# Fitting a helical minibinder to a type III secretion chaperone

Leucine and tryptophan side chains lie close to charged groups and exposed backbone at this site, so a binder has to cover greasy surface while accommodating polar neighbours. The target is a type III secretion system chaperone from Burkholderiales.

Target sequence: MVHTPYLALLEALAHHLPGIDPSSLVQAQSLTIDGRRIDFALEADPQNDTENRMVVRCEVVRLPAPASEAVCRLLLHANNLWAGTRGATLGLRGDRIVIASETARLASLDPDRVVAMLAGLREQAQAWAAELTGMFEHNERLEPHA

Starting binder, 81 residues: MSARERRKAKLREELRENNELLRRLEAAKREAKAEYAEASKSDSEEDRLLRDLLDFMRVQIRKQQAAARRRRRELEAALRS

Modelled complex:
């Protein structure tokens, strides 16, 4: 409860997004846009308030089965080429949910910058979802059960 | 400094940042191309999947370049007005 600027930013963000209730966004620290869940968190710097960061996590895709080694290796390759992910980090929530994460210094953000960040992350999530779904289906045919 | 001059100073800062982004994107494109060439030394299924990933990532980089070039044009136009 120490983070009034962070919560104020979330409240302000809601006013820049159609159909988003500010109180709900502040309480849940999450929203859904076009079927994609987006979670917000504060990463506080214990030594320096100007280094506090907002973390945004966007669901990319829910895999129909646990991620194979091949899929995990491809996620690691994607992370190594940061510009192809626009600096976002790809990861797993559990063993099926691919997440794209991005951070920014809280002090550098205003609601318009957060809207732009969300739009970019959603666009990337859509593109990655299609790509990973295709790779997952291909890899399933190559991972024999027999 | 006047409000007009403060606005133009902010636009110049944004233009510098956008130009740095364009330089980093060009370097990343070269890196992806080099990694694609390395993955092309093999016909293994893993290297085929890696090449597909690298093609996808190069498309994402080109989209970002196009957006940053549009942004540059907008900033340059705003500085002239």
């Amino acid at each position: 409860m120490v983070h009034t600027p962070y919560l104020a930013l979330l409240e302000a963000l809601a006013h820049h997004l159609p159909g988003i209730d500010p109180s709900s966004l502040v309480q849940a620290q999450s929203l859904t846009i076009d079927g994609r869940r987006i979670d917000f968190a504060l990463e506080a710097d214990p030594q320096n308030d100007t280094e506090n960061r907002m973390v945004v996590r966007c669901e990319v895709v829910r895999l129909p089965a646990p991620a194979s080694e091949a899929v995990c290796r491809l996620l690691l390759h994607a992370n190594n080429l940061w510009a192809g992910t626009r600096g976002a980090t790809l990861g797993l929530r559990g063993d099926r949910i691919v997440i794209a994460s991005e951070t920014a210094r809280l002090a550098s953000l205003d609601p318009d910058r957060v809207v732009a960040m969300l739009a970019g992350l959603r666009e990337q999530a859509q593109a990655w979802a299609a790509e990973l779904t295709g790779m997952f289906e291909h890899n399933e045919r190559l991972e024999p059960h027999a | 400094m006047s409000a007009r001059e403060r606005r133009k100073a902010k636009l110049r800062e944004e233009l510098r940042e956008n130009n740095e982004l364009l330089r980093r994107l060009e370097a990343a494109k070269r890196e992806a191309k080099a990694e694609y060439a390395e993955a092309s030394k093999s016909d293994s299924e893993e290297d085929r999947l890696l090449r597909d990933l690298l093609d996808f990532m190069r498309v994402q980089i080109r989209k970002q370049q196009a957006a940053a070039r549009r942004r540059r044009r907008e900033l340059e136009a705003a500085l002239r007005s």

All structures and binding changes described here are computational predictions, not experimental observations.

The starting binder meets the target mainly through its second helix. Each variant is built on the current lead, the best design so far. In what follows, residues numbered 70 or higher belong to the target, and lower numbers belong to the binder.

1. Does E46->L favour or disfavour binding to the target? It is predicted to do neither. On the second helix, E46 gives up a salt bridge with target R73, while the leucine rests against A70 and L74, and binder L50 also reaches L74. The new nonpolar contacts may simply offset the lost charge pair. The starting design remains the lead.

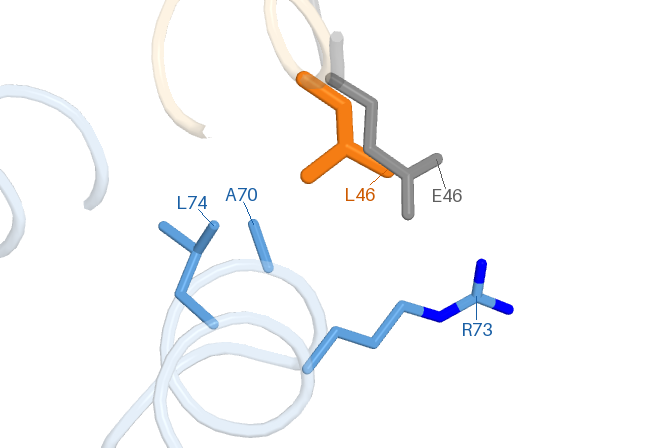
E46->L, with the old side chain in gray, the new one in orange and target A70, R73 and L74 in blue. These views use one predicted model apiece and draw its polar contacts as dashes; the text counts only contacts that most of the models share.

2. Is L25->E + F56->E deleterious to binding? Yes, it is predicted to be deleterious. In the lead, first-helix L25 grazes target A83, and second-helix F56 lies against A127, W128 and E131. The variant cannot be placed reliably and is dropped. A carboxylate seems a poor substitute for a ring beside acidic E131, although neither replacement is tested alone.

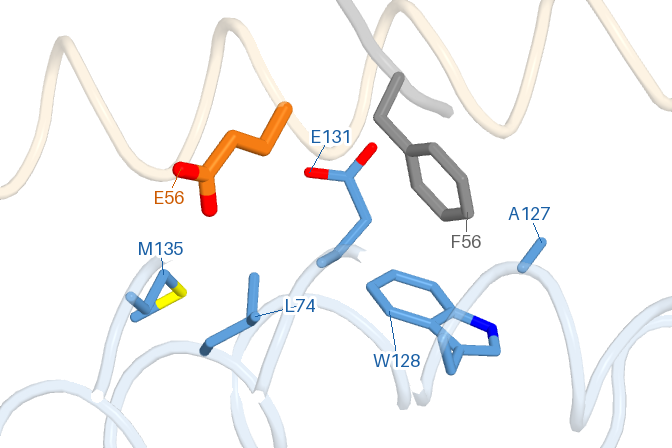
F56->E with target A127, W128 and E131.

3. Is R24->K expected to enhance or reduce affinity? It is expected to do neither. R24, on the first helix, leans on target W82, whereas lysine finds no lasting partner. The arginine contact therefore seems to bring little net benefit. The lead is unchanged.

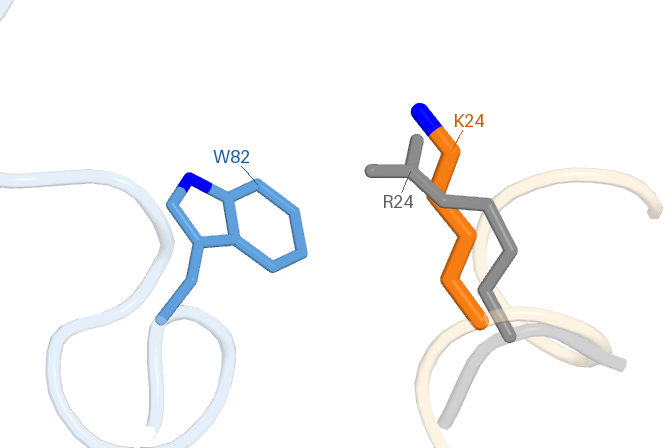
R24->K with target W82.

4. Does D52->A give tighter, looser or the same binding? The same, by prediction. Second-helix D52 only skims target E131 and M135, and alanine keeps a faint contact with E131. The position appears too peripheral for its charge to matter much, and D52 stays.

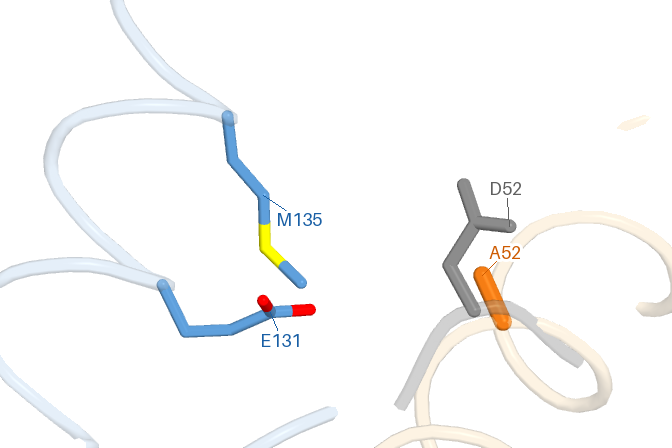
D52->A with target E131 and M135.

5. Is binding favoured or disfavoured by L53->H + F56->Y? It is strongly disfavoured in the model. Second-helix L53 normally nestles among target L74, H77, A78 and W128, and F56 also meets W128. No dependable bound arrangement emerges, and the pair is discarded. Both replacements bring polar groups to a largely nonpolar patch, so either could be costly to bury.

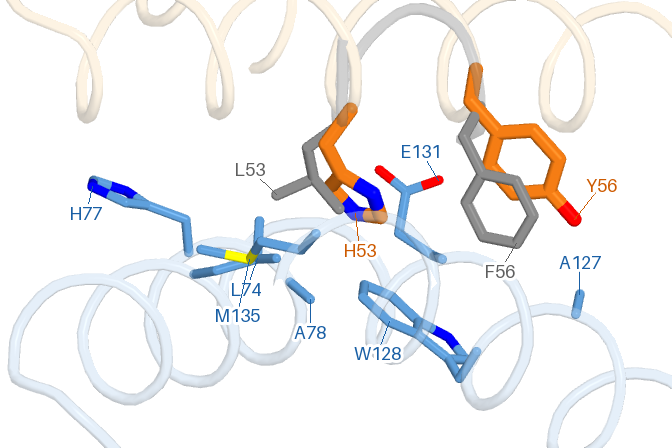
L53->H + F56->Y with target L74, H77, A78, A127, W128 and E131.

6. Does F56->K + M57->Y harm binding? Yes, predicted binding weakens. In the lead, M57 sits among target A78, L81, G84 and W128, beside the F56 ring. The variant's position on the target is uncertain, so its contacts cannot be read. Losing the ring at 56, crowding the space at 57, or both could be responsible. Neither replacement is kept.

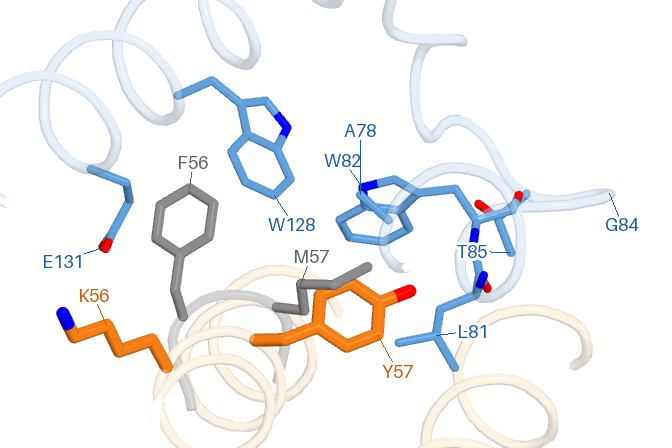
F56->K + M57->Y with target A78, L81, W128 and E131.

7. Is R24->G expected to be affinity-enhancing or affinity-reducing? It is expected to be enhancing. The arginine's contact with target W82 disappears, glycine lightly brushes G84 and T85, and binder M57 now reaches W82. Since lysine made no difference here, removing the long side chain altogether may let the binder settle better against this loop. This variant becomes the current lead.

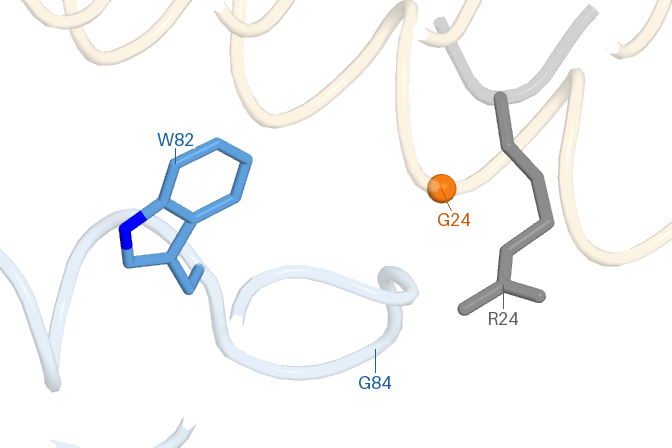
R24->G with target W82 and G84.

8. What is the verdict on E45->N + Q64->H: tighter, looser or the same? Modelled binding is the same. On the second helix, N45 makes fuller contact with target L142 than E45 did. H64 keeps the glutamine's contact with W82 but loses its packing and backbone hydrogen bond with R86. Binder E17 gains a backbone hydrogen bond with R86 and I61 meets W82, perhaps compensating. The pair is not adopted.

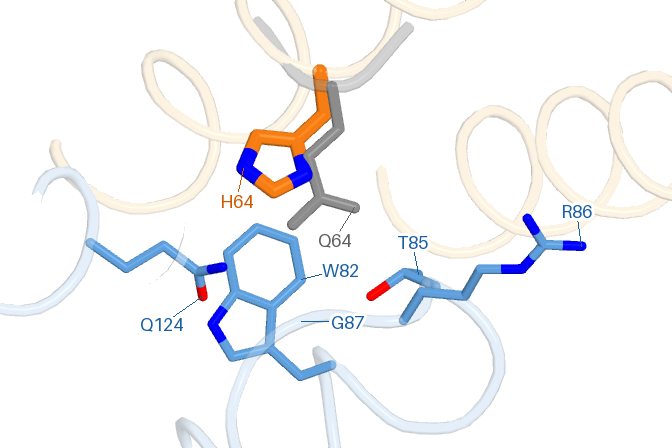
Q64->H with target W82, T85 and R86.

9. Does E31->R favour or disfavour binding? Neither, according to the prediction. First-helix E31 already rests on target L81, and arginine keeps that contact while adding hydrogen bonds to the backbone of L81 and A83. Such bonds may do little more than replace bonds to water. The lead keeps E31.

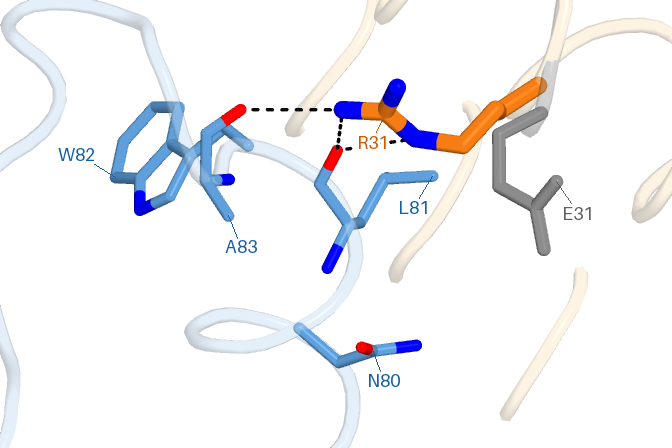
E31->R with target N80, L81, W82 and A83.

10. Is L21->F + L49->F deleterious to binding? Yes, and the predicted loss is large. On the first helix, F21 covers target T85 and R86 as leucine did. On the second, F49 presses against L74, where leucine only grazed A70, L74 and H138. These contacts do not explain the loss, though one or both rings may be too bulky. Both leucines stay.

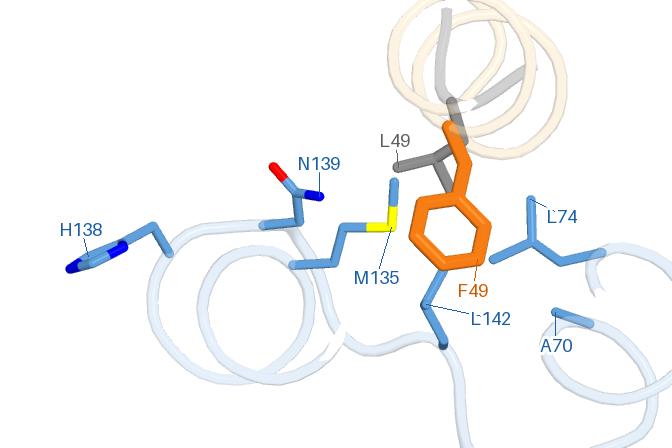
L49->F with target A70, L74 and H138.

11. Should K10->R be expected to raise or lower affinity? Neither change is expected. K10, early in the first helix, has no consistent target partner, and arginine only just reaches R113. Exchanging one positive side chain for another at the rim probably alters little, and the lead stands.

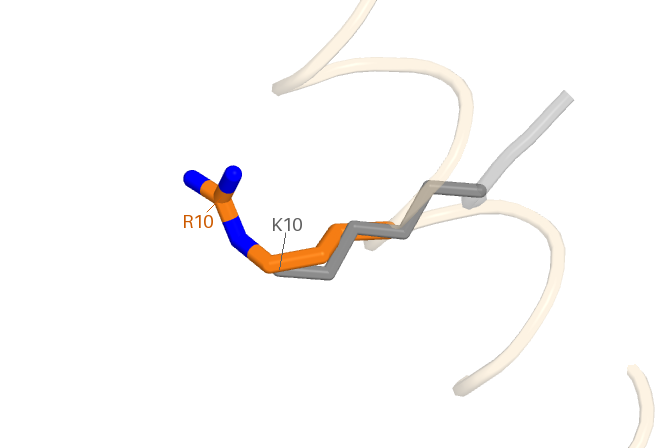
K10->R, with no target residue near enough to be drawn.

12. Is binding tighter, looser or the same with E46->Q? It is computed to be the same. Glutamine loses the salt bridge to target R73 and lies against A70 instead. As with leucine at this position, the result suggests that the charge pair is dispensable. The replacement is not carried forward.

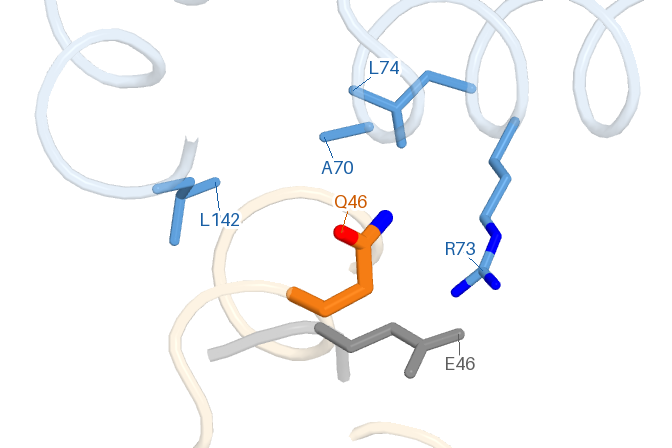
E46->Q with target A70, R73 and L74.

13. Does Q60->V work for or against binding? It is predicted to work strongly against it. Both side chains touch target W82 from the second helix, and the variant even adds a salt bridge from binder K10 to D110 and contact between I61 and W82. The contacts leave the loss unexplained. Valine's short, branched shape may suit the helix or the tryptophan surface less well. Q60 stays.

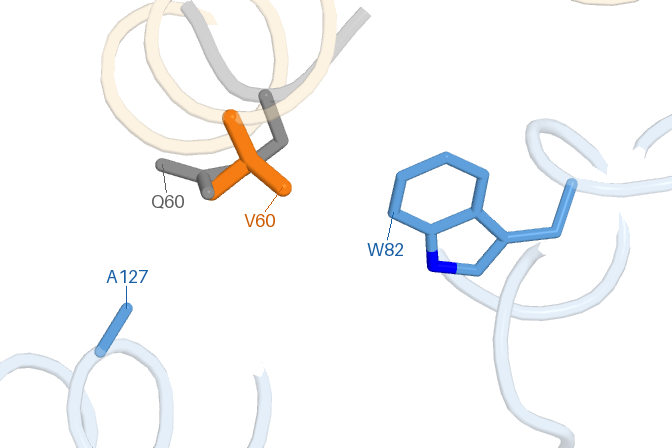
Q60->V with target W82 and A127.

14. Is E31->K + M57->Y detrimental to binding? Yes, in the model it is. K31 leaves target L81 and merely brushes N80, while Y57 keeps L81 and W82 but loses methionine's contacts with A78 and W128. Binder A32 also loses L81, and L53 shifts from M135 toward H77 and L81. A rigid ring may fit less well than flexible methionine, but the lysine could share the blame. The pair is dropped.

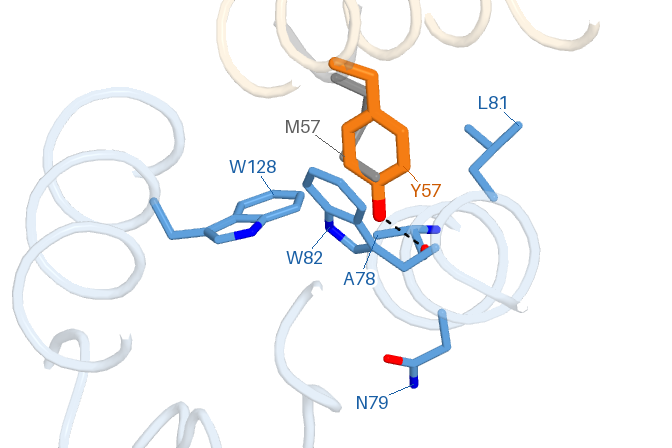
M57->Y with target A78, L81, W82 and W128.

15. Is E46->A + F56->Y expected to enhance or reduce affinity? It is expected to reduce it greatly. Alanine cannot form the salt bridge to target R73, and tyrosine adds a hydroxyl to the ring that lay against A127, W128 and E131. No trustworthy complex results, and the lead is retained. Because position 46 tolerated leucine and glutamine, suspicion falls on the tyrosine, though it is not isolated.

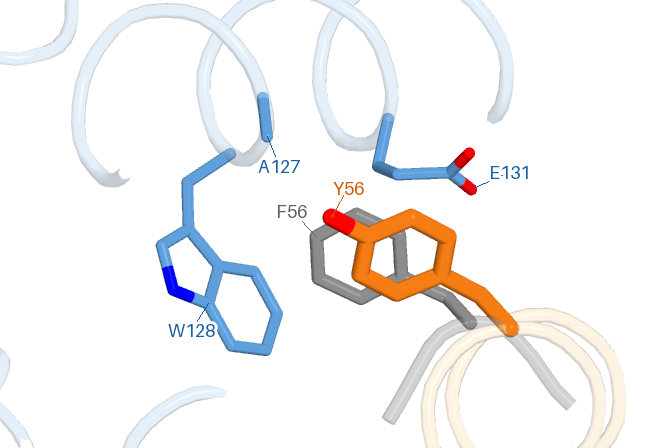
F56->Y with target A127, W128 and E131.

16. What is the verdict on E31->R + E46->F: tighter, looser or the same? Tighter, by prediction. R31 keeps the contact with target L81 and adds a hydrogen bond to its backbone. F46 trades the salt bridge for packing across A70, R73 and L74, and binder L50 gains L74, although K10 comes near the like-charged R113. E31->R alone was neutral on this same lead, which points to the broad phenyl ring, by itself or together with R31. Both replacements enter the current lead.

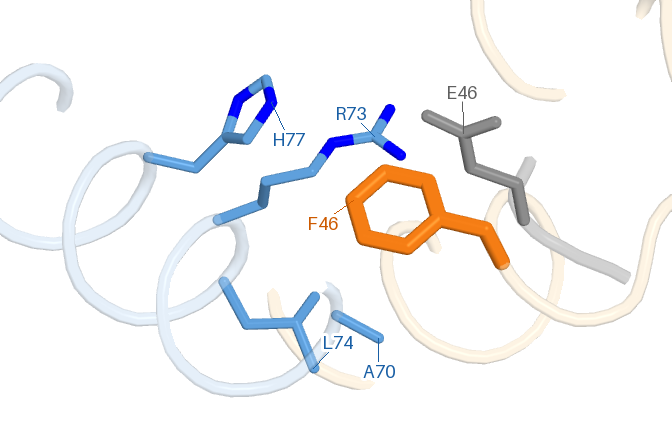
E46->F with target A70, R73, L74 and H77.

17. Does K10->R + E45->N favour or disfavour binding? It is modelled as doing neither. R10 no longer sits near target R113, and N45 exchanges glancing contacts with N139 and L142 for packing and a hydrogen bond with R141. Both positions lie at the rim, where water may blunt such changes. The lead is unchanged.

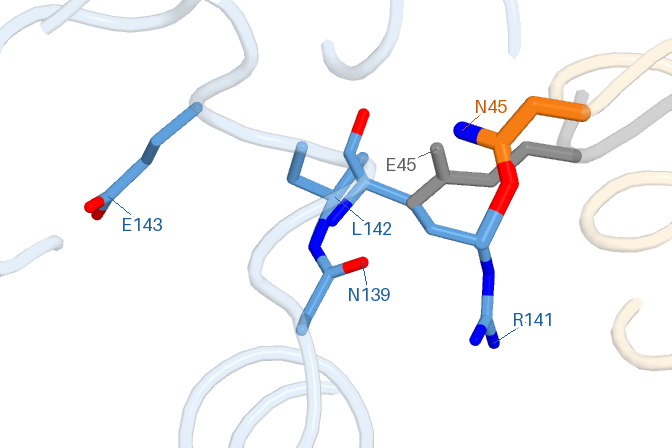
E45->N with target N139, R141 and L142.

18. Is L21->R + E45->N deleterious to binding? No, it is predicted to be neutral. R21 hydrogen-bonds to the backbone of target T85 and R86 in place of leucine's packing, and N45 settles more fully against L142. Binder L49 gains H138 and I61 gains W82, but Q64 loses its hold on R86. Gains and losses plausibly cancel, and the pair is not kept.

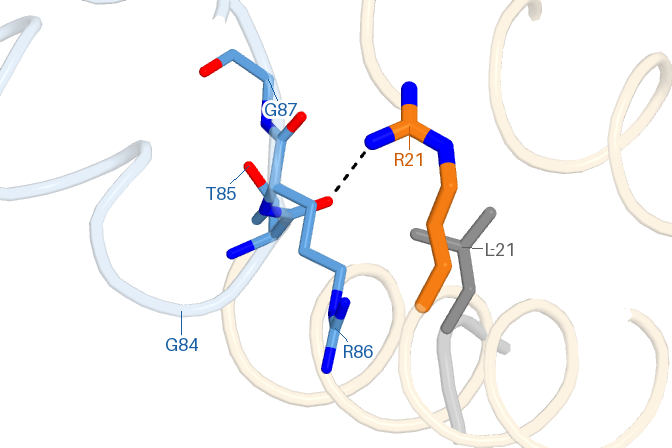
L21->R with target G84, T85, R86 and G87.

The best design overall is variant 16, which carries R24->G + E31->R + E46->F. It is predicted to bind far better than the starting design, and its interface is modelled with confidence.

Final sequence: MSARERRKAKLREELRENNELLRGLEAAKRRAKAEYAEASKSDSEFDRLLRDLLDFMRVQIRKQQAAARRRRRELEAALRS

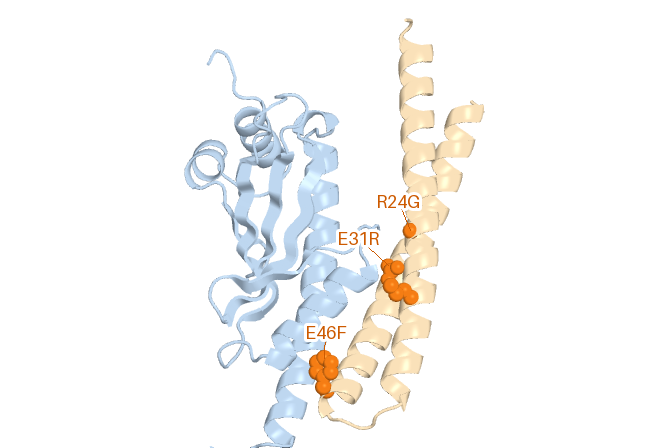
The whole final complex, with the target in pale blue, the binder in pale orange and the replacements R24->G + E31->R + E46->F as orange spheres.

The predictions favour a nonpolar face on the binder's second helix. F46, L49, L50 and L53 gather around target L74, while L53, F56 and M57 surround W128, and L54 and M57 cover L81. Phenylalanine at 46 does best in the company of R31, and the original salt bridge appears unnecessary. Farther along, glutamine is preferred to valine at 60, beside target W82, and Q64 offers a replaceable hydrogen bond to the R86 backbone.

On the first helix, the predictions favour glycine over a long basic side chain at 24, with L21 and L25 against the target loop around T85 and R31 at L81. The replacements tried at binder positions 10, 45 and 52 make little difference. The changes to avoid are valine at 60, polar or charged groups at 53 and 56 (even a tyrosine hydroxyl), tyrosine at 57, and phenylalanines at 21 and 49 together. Only the first of these is tested alone, so the other cautions are inferences from paired replacements.